# A nanobody against an exposed strand of SRP19

An exposed β-strand poses two chemical problems at once. Its backbone offers hydrogen bonds only to a well-aligned partner, and its side chains, here a mix of hydrocarbon and charge, need different kinds of neighbour within a small space. This strand belongs to the signal recognition particle 19 kDa protein (SRP19) from Thermoprotei, and the binder is a nanobody. All structures are predicted, and every binding outcome is computed from their interfaces rather than measured.

Target sequence: MRNTQQRKIIIWPVYFDSRYPRKGGRRAPLSFSVENPSLDLIAKAARASGLKIIIDENSKHPKTWFDSKGRIIVYTDLKKSEVIKRIGRELRNICRKERKK

Starting nanobody: QVQLVESGGGLVQAGDSLTLSCAASGRTSSIKTMGWFRQHPGKEREFVASIVLEFDETYYADSVKGRFTISRDDVKNMVYLQMNSLKPEDTAVYYCAALLEVIYTTDSSKYDYWGQGTQVTVSS

Modelled complex:
């Protein structure tokens, strides 16, 4: 039986940033987006959704390089669109809980 | 807690190879990432290589890519740095470092545990 490694999916914080249009790098719908999400917040959401990740603090997104935040590398067999949905759903859950405080 | 001890440094000639070792002890199961840094005389420590243990993902500084290889032996709790085609510019004190997070970072201030360092001197 050959071991099959899961695919690597790159997730940038800008994907969930409500400050940007889709042309500016956002990939999640606005309902799954927050203003200026931190790398740590994205990583927290990804782990809460059950995803295995590496936090990469050194890479910069080509369109938002000036707002350096790094990225997350997700190891999964899921499609990238599904990963984005799962992370976005958890971001919304985290933000709703934070507002109750 | 975690203790790290480097070994394998020494004086070599340009073009030679050298293997550095890092022995980890203590709460080694909590270590998620291991790295090598080096410090040239009068300069700050700079990133050389790291390995994220869960995924065997390795990262290298541009100046050492293709010449240096980081590897590990989980049974012995060892991490190695194989250094080939050594240059005088590689002369430095080499430090092993450990992190309790699954992360790639070149920022030395992020690493929680450090060894004492081992000197590598490459003569021309």
């Amino acid at each position: 039986m050959r071991n099959t490694q899961q695919r690597k999916i790159i997730i940038w914080p800008v994907y969930f940033d409500s400050r940007y249009p889709r042309k500016g790098g956002r990939r999640a719908p606005l309902s799954f987006s927050v203003e200026n999400p931190s790398l740590d917040l994205i990583a927290k959401a990804a782990r809460a959704s059950g995803l295995k990740i590496i936090i990469d603090e050194n890479s910069k997104h080509p369109k938002t390089w000036f707002d350096s935040k790094g990225r997350i590398i997700v190891y999964t067999d899921l499609k990238k669109s599904e990963v984005i949905k799962r992370i976005g759903r958890e971001l919304r859950n985290i933000c709703r809980k934070e507002r109750k405080k | 807690q975690v203790q790290l001890v480097e070994s394998g440094g020494g004086l070599v000639q340009a073009g030679d190879s050298l293997t550095l070792s890092c022995a980890a002890s203590g709460r080694t199961s909590s270590i998620k990432t291991m790295g090598w840094f080096r410090q040239h005389p009068g300069k700050e420590r700079e990133f050389v290589a790291s390995i994220v243990l869960e995924f065997d993902e390795t990262y290298y500084a541009d100046s050492v890519k293709g010449r240096f290889t980081i590897s590990r032996d989980d049974v012995k709790n060892m991490v190695y740095l194989q250094m080939n085609s050594l240059k005088p510019e590689d002369t430095a004190v080499y430090y092993c470092a450990a992190l309790l997070e699954v992360i790639y970072t070149t920022d030395s201030s992020k690493y929680d545990y450090w060894g004492q360092g081992t000197q590598v001197t490459v003569s021309s």

Numbering is sequential along each chain, with no antibody scheme.

In the starting model, CDR3 residues V102 and Y104 pair their backbone with target I55 and E57, while binder T105 and K110 also engage target E57. From CDR2, V52 and F55 rest on target I54, and the binder's own E57 reaches target K8 and Y75. Each mutant carries swaps in the nanobody and is compared with the running best, initially this design.

## 1. Positions 55 and 106

Swapping F to Y at position 55 and T to E at position 106 is predicted to impair binding severely. Beforehand, F55 lies against target K52, I54 and Y75, and T106 hydrogen-bonds to target N58. The mutant cannot be placed reliably, so contacts cannot say whether the new hydroxyl or the new charge is responsible.

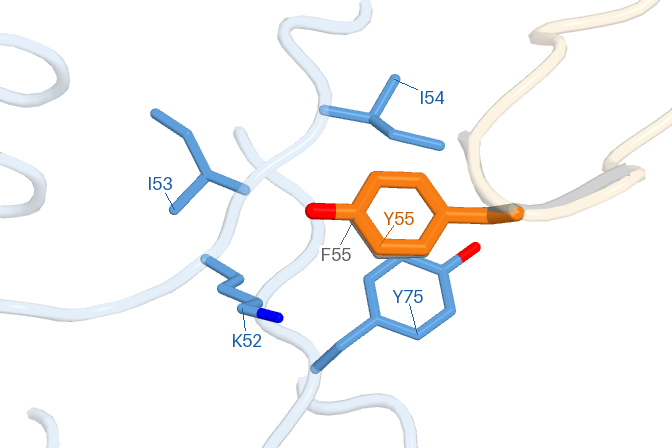
F to Y at position 55 near target K52, I54 and Y75, with the old side chain gray, the new one orange and target residues blue. Throughout, dashed lines are the polar contacts of just the one model drawn; the text goes by what most predictions agree on, which may be fewer bonds.

## 2. Positions 55 and 104

With F to V at position 55 and Y to R at position 104, predicted affinity falls. The shorter valine loses target I54. Arginine keeps the backbone pairing and forms a salt bridge with target D56, but leaves target N58 and approaches the like charge of target R71. Either swap could account for the loss.

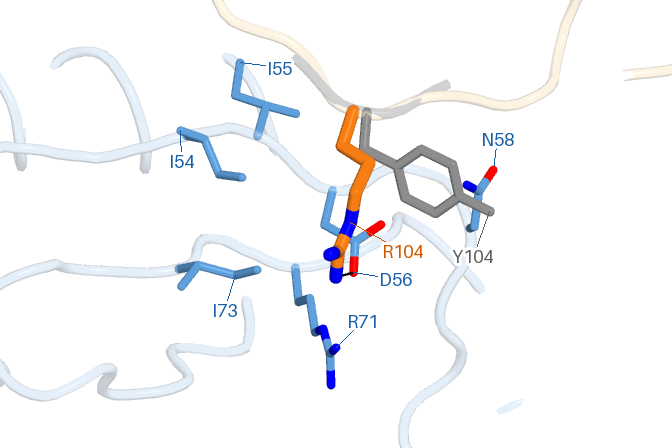
Y to R at position 104, with target D56, N58 and R71.

## 3. Positions 105 and 110

T to Y at position 105, together with K to R at position 110, is predicted to diminish binding sharply. Both original residues hold target E57, one by a hydrogen bond and the other by a salt bridge. Larger groups may crowd that arrangement, though there is no dependable model to check.

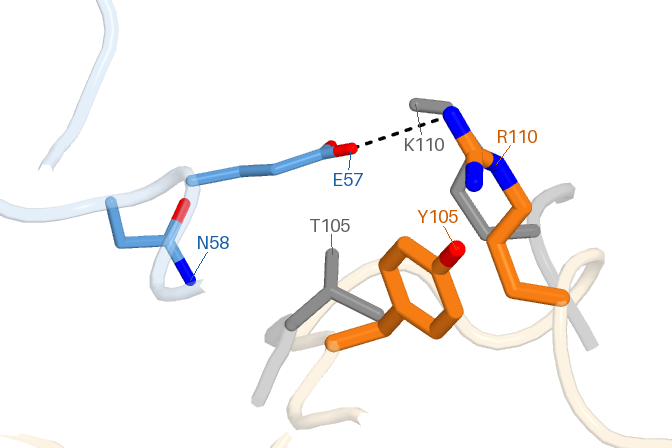
T to Y at position 105 and K to R at position 110, beside target E57 and N58.

## 4. Positions 54 and 55

Changing E to D at position 54 and F to L at position 55 lowers predicted affinity. Binder E54 only grazes target K52, whereas F55 is well engaged, so the missing ring is the likelier cause. The mutant's placement is too uncertain to confirm this.

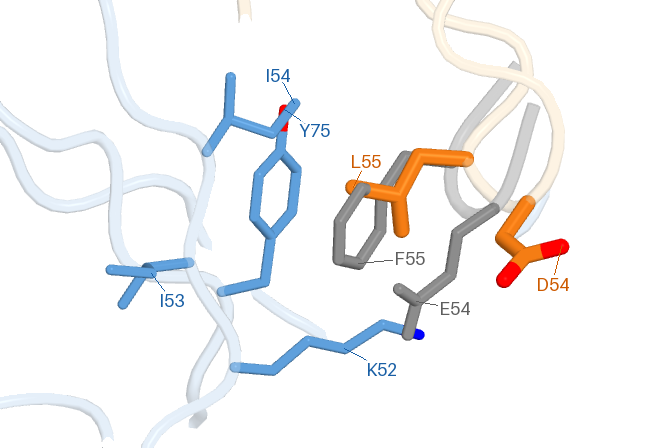
E to D at position 54 and F to L at position 55, near target K52, I54 and Y75.

## 5. Positions 103 and 105

I to V at position 103 and T to S at position 105 leave predicted binding about the same. Valine still touches target I55 and E57, and serine keeps the hydrogen bond to the latter. Lost packing at position 105, and between F55 and target K52, appears to cost little. The starting design remains the running best.

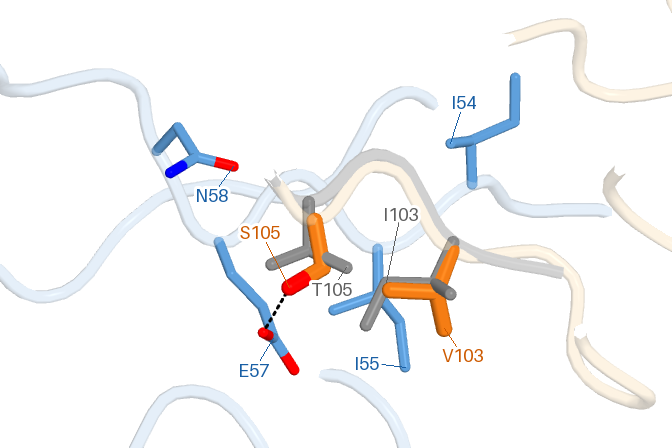
I to V at position 103 and T to S at position 105, with target I55 and E57.

## 6. Position 102

The swap of V to N at position 102 is predicted to improve binding. Like valine, asparagine rests on target I54 and pairs its backbone with target I55, so its own contacts do not explain the gain. Next door, binder E101 acquires a salt bridge with target R47, suggesting a small adjustment of the loop. This mutant becomes the running best.

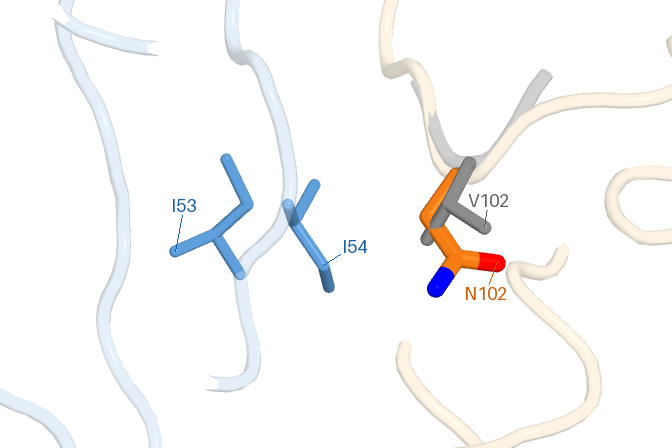
V to N at position 102, beside target I53 and I54.

## 7. Position 55

On swapping F to W at position 55, predicted affinity falls. Tryptophan meets target K52, I54 and Y75 just as phenylalanine does. The larger ring may fit less neatly, but the contacts show no cause.

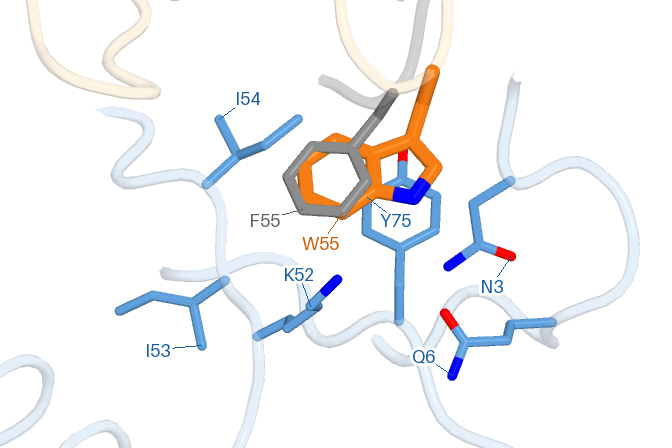
F to W at position 55, among target K52, I54 and Y75.

## 8. Position 59

Y to F at position 59 makes little difference to predicted binding. This CDR2 tyrosine only brushes target I54 and I73. Without its hydroxyl the ring settles against I73, to no evident benefit, and the swap is not kept.

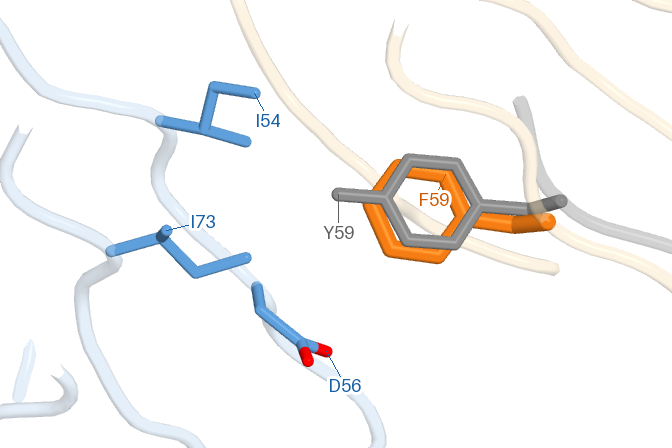
Y to F at position 59, with target I54, D56 and I73.

## 9. Positions 102 and 103

Combining N to F at position 102 with I to N at position 103 is predicted to impair binding greatly. In the running best, N102 pairs with the target strand and I103 covers target I55 and E57. A short polar group may cover I55 poorly, but no trustworthy complex emerges to separate the two effects.

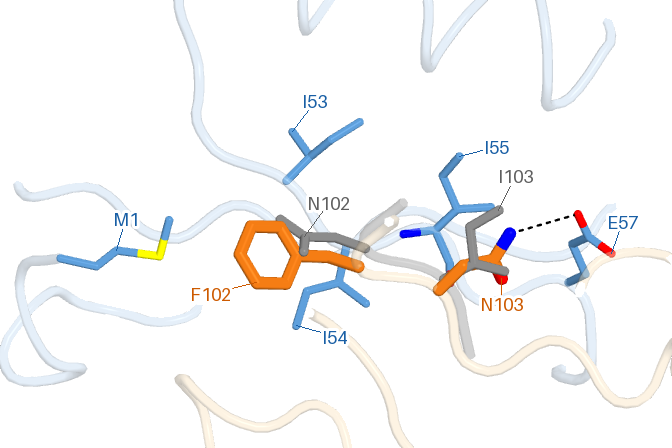
N to F at position 102 and I to N at position 103, along target I53, I54, I55 and E57.

## 10. Position 55

F to Q at position 55 is predicted to diminish binding. Glutamine still reaches target K52, I54 and Y75, and binder E54 and E57 even gain packing. A flexible amide is presumably a poorer match than a flat, nonpolar ring for this largely hydrocarbon surface.

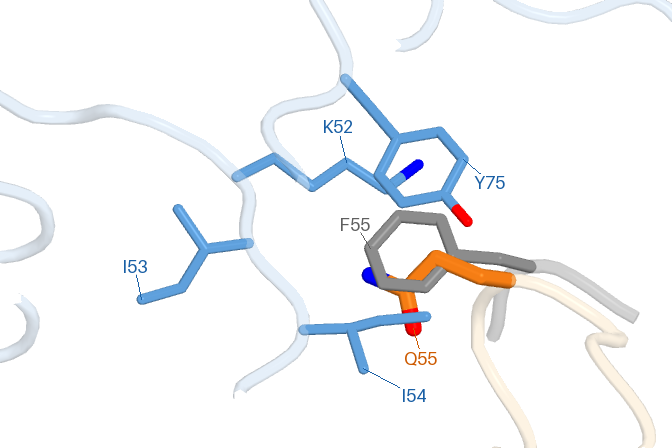
F to Q at position 55, facing target K52, I54 and Y75.

## 11. Positions 55 and 102

When F to Q at position 55 accompanies N to S at position 102, predicted affinity drops. Glutamine adds a hydrogen bond to the backbone of target I53, while serine keeps the strand pairing but loses touch with target I54. Since glutamine alone is unfavourable, serine's share is unclear.

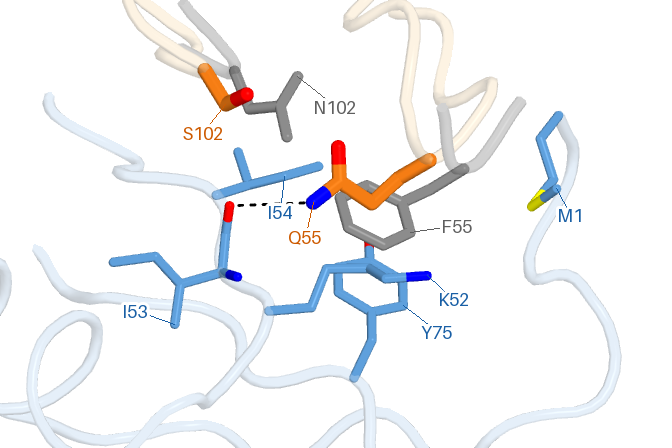
F to Q at position 55 and N to S at position 102, with target K52, I53, I54 and Y75.

## 12. Position 59

Y to W at position 59 is predicted to boost binding. The indole lies against target I54, which tyrosine hardly reaches. Binder E57 also gains packing on target Y75, while F55 leaves target K52. Phenylalanine brought no gain here, so tryptophan's greater reach or surface probably matters. W59 joins N102 in the running best.

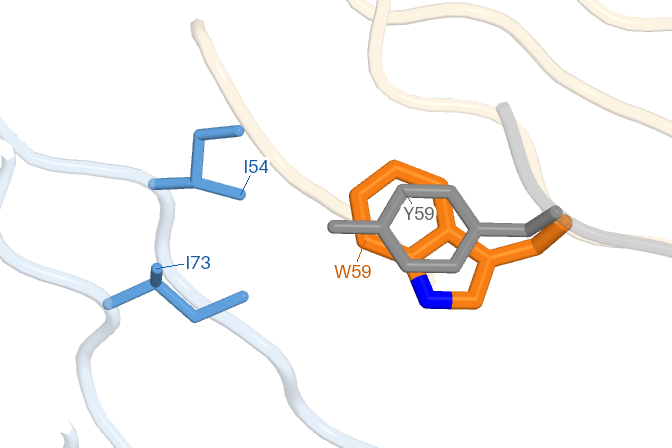
Y to W at position 59, near target I54 and I73.

## 13. Positions 103 and 104

With I to R at position 103 and Y to L at position 104, predicted affinity rises. Arginine preserves the packing on target I55 and E57 and adds salt bridges to target D40 and E57, as suits a hydrocarbon stem with a charged tip. Leucine keeps the backbone pairing and contact with target D56, trading target N58 for I54.

Binder W59 shifts the opposite way, from I54 to N58, and T106 loses packing and a hydrogen bond there. The salt bridges are an attractive explanation, but neither swap is tested alone. Both enter the running best.

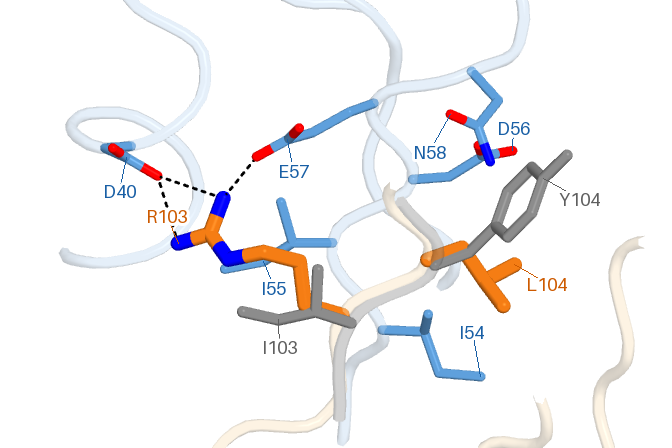
I to R at position 103 and Y to L at position 104, with target D40, I54, I55, D56 and E57.

## 14. Positions 55 and 104

F to D at position 55 plus L to Y at position 104 sends predicted affinity steeply down. Tyrosine keeps leucine's contacts, whereas aspartate exchanges packing on target Y75 for a hydrogen bond. Binder E54 gains a salt bridge to target K52, but N102 loses a hydrogen bond that it makes in the running best to the backbone of target I53. The likeliest culprit is a carboxylate pressed against nonpolar target I54.

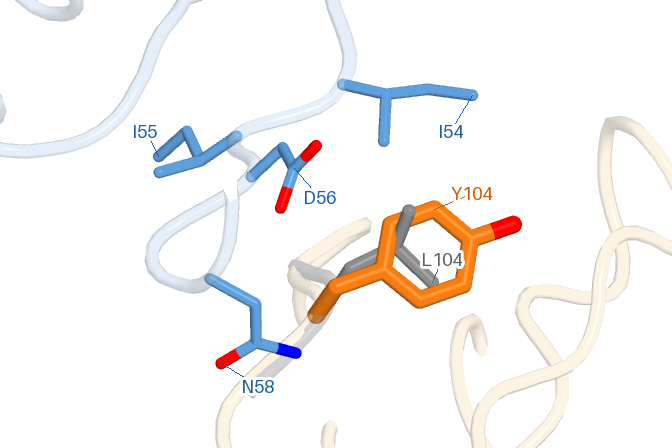
L to Y at position 104, beside target I54, D56 and N58.

## 15. Positions 54 and 103

Swapping E to R at position 54 and R to W at position 103 is predicted to diminish binding drastically. Tryptophan cannot replace the salt bridges to target D40 and E57, and the new arginine may repel target K52. Both ideas are tentative, because the mutant has no reliable bound position.

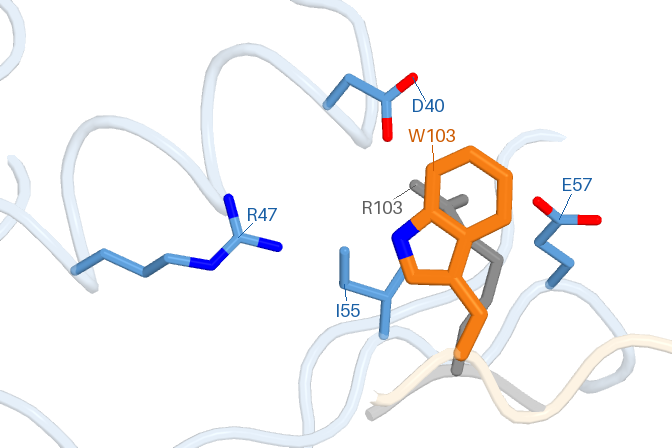
R to W at position 103, laid onto the earlier design's pose, with target D40, R47, I55 and E57.

## 16. Position 104

L to K at position 104 is predicted to impair binding. The backbone pairing survives, but lysine loses target I54 and touches target D56 without forming a salt bridge. W59 returns to target I54, and the bridge from E101 to target R47 disappears. The new charge seems to earn nothing in exchange.

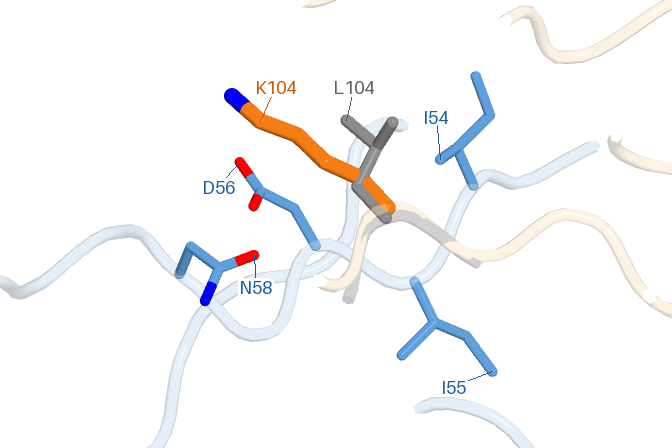
L to K at position 104, near target I54, I55 and D56.

## 17. Position 104

After L to R at position 104, predicted affinity holds roughly steady. Arginine also gives up target I54, but it bridges to target D56 and touches N58. That may offset the lost packing and the nearness of target R71. The running best keeps leucine.

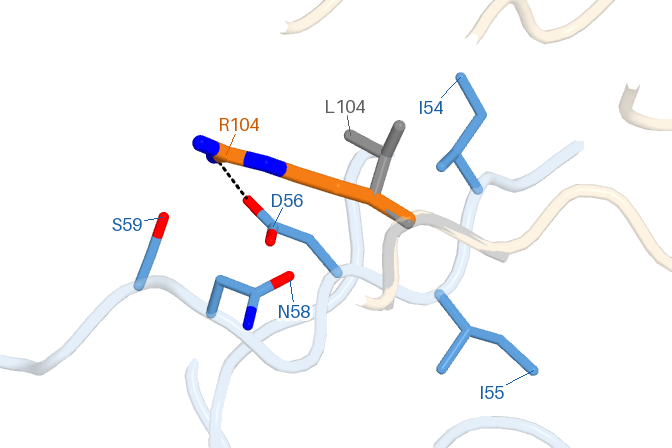
L to R at position 104, with target I54, D56 and N58.

## 18. Position 102

N to F at position 102 leaves predicted binding essentially unchanged, and is not kept. Phenylalanine retains the strand pairing and contact with target I54, but lacks the hydrogen bond to target I53. Elsewhere, L104 leaves target I54 and binder E54 bridges to target K52. This tolerance casts suspicion on asparagine at position 103 in mutant 9, although the background differs.

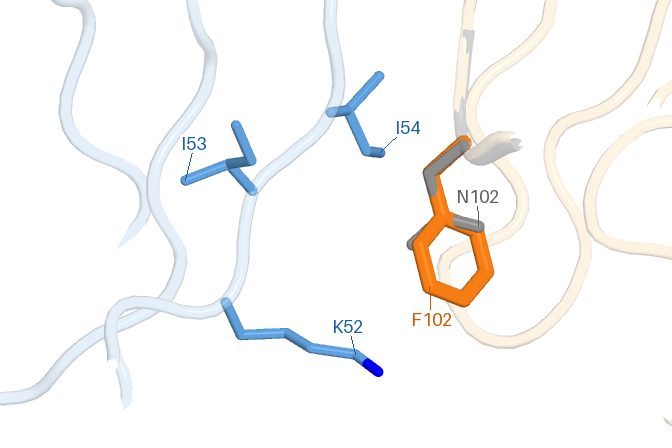
N to F at position 102, beside target K52, I53 and I54.

## The final design and what the target wants

The best design overall is mutant 13, which carries W59, N102, R103 and L104. Its interface is modelled with confidence, and it is predicted to bind far better than the start.

Final sequence: QVQLVESGGGLVQAGDSLTLSCAASGRTSSIKTMGWFRQHPGKEREFVASIVLEFDETWYADSVKGRFTISRDDVKNMVYLQMNSLKPEDTAVYYCAALLENRLTTDSSKYDYWGQGTQVTVSS

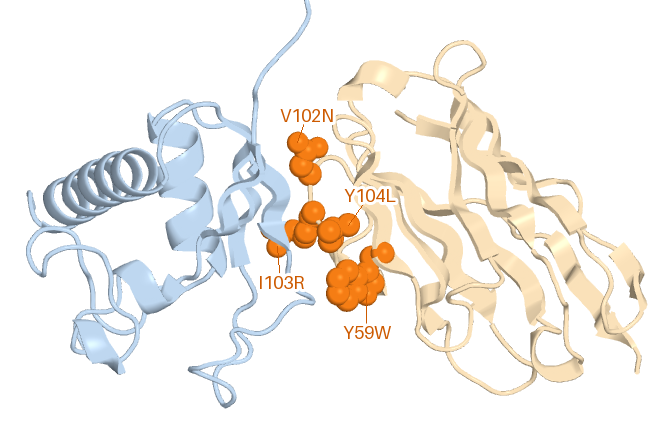
The whole final complex, with the target pale blue, the binder pale orange and side chains that differ from the start as orange spheres.

The predictions favour a CDR3 that pairs with the backbone of target I55 and E57 through positions 102 and 104. Side chains there have some freedom: asparagine improves on valine at 102 and phenylalanine later matches it, while leucine or arginine outdoes lysine at 104. Around that pairing, the best model sets complementary polar groups, with R103 against target D40 and E57, K110 and a small hydroxyl residue at 105 against target E57, and E101 against target R47.

In CDR2, the predictions favour phenylalanine at 55 over target I54 and Y75, and tryptophan at 59. Alongside them, V52 rests on target I54 and binder E57 bridges to target K8.

They argue against replacing F55, since every mutant that does so fares worse, including the single swaps to tryptophan and glutamine. On the weaker evidence of paired swaps, they also discourage asparagine or tryptophan at 103, and enlarging 105 and 110 together.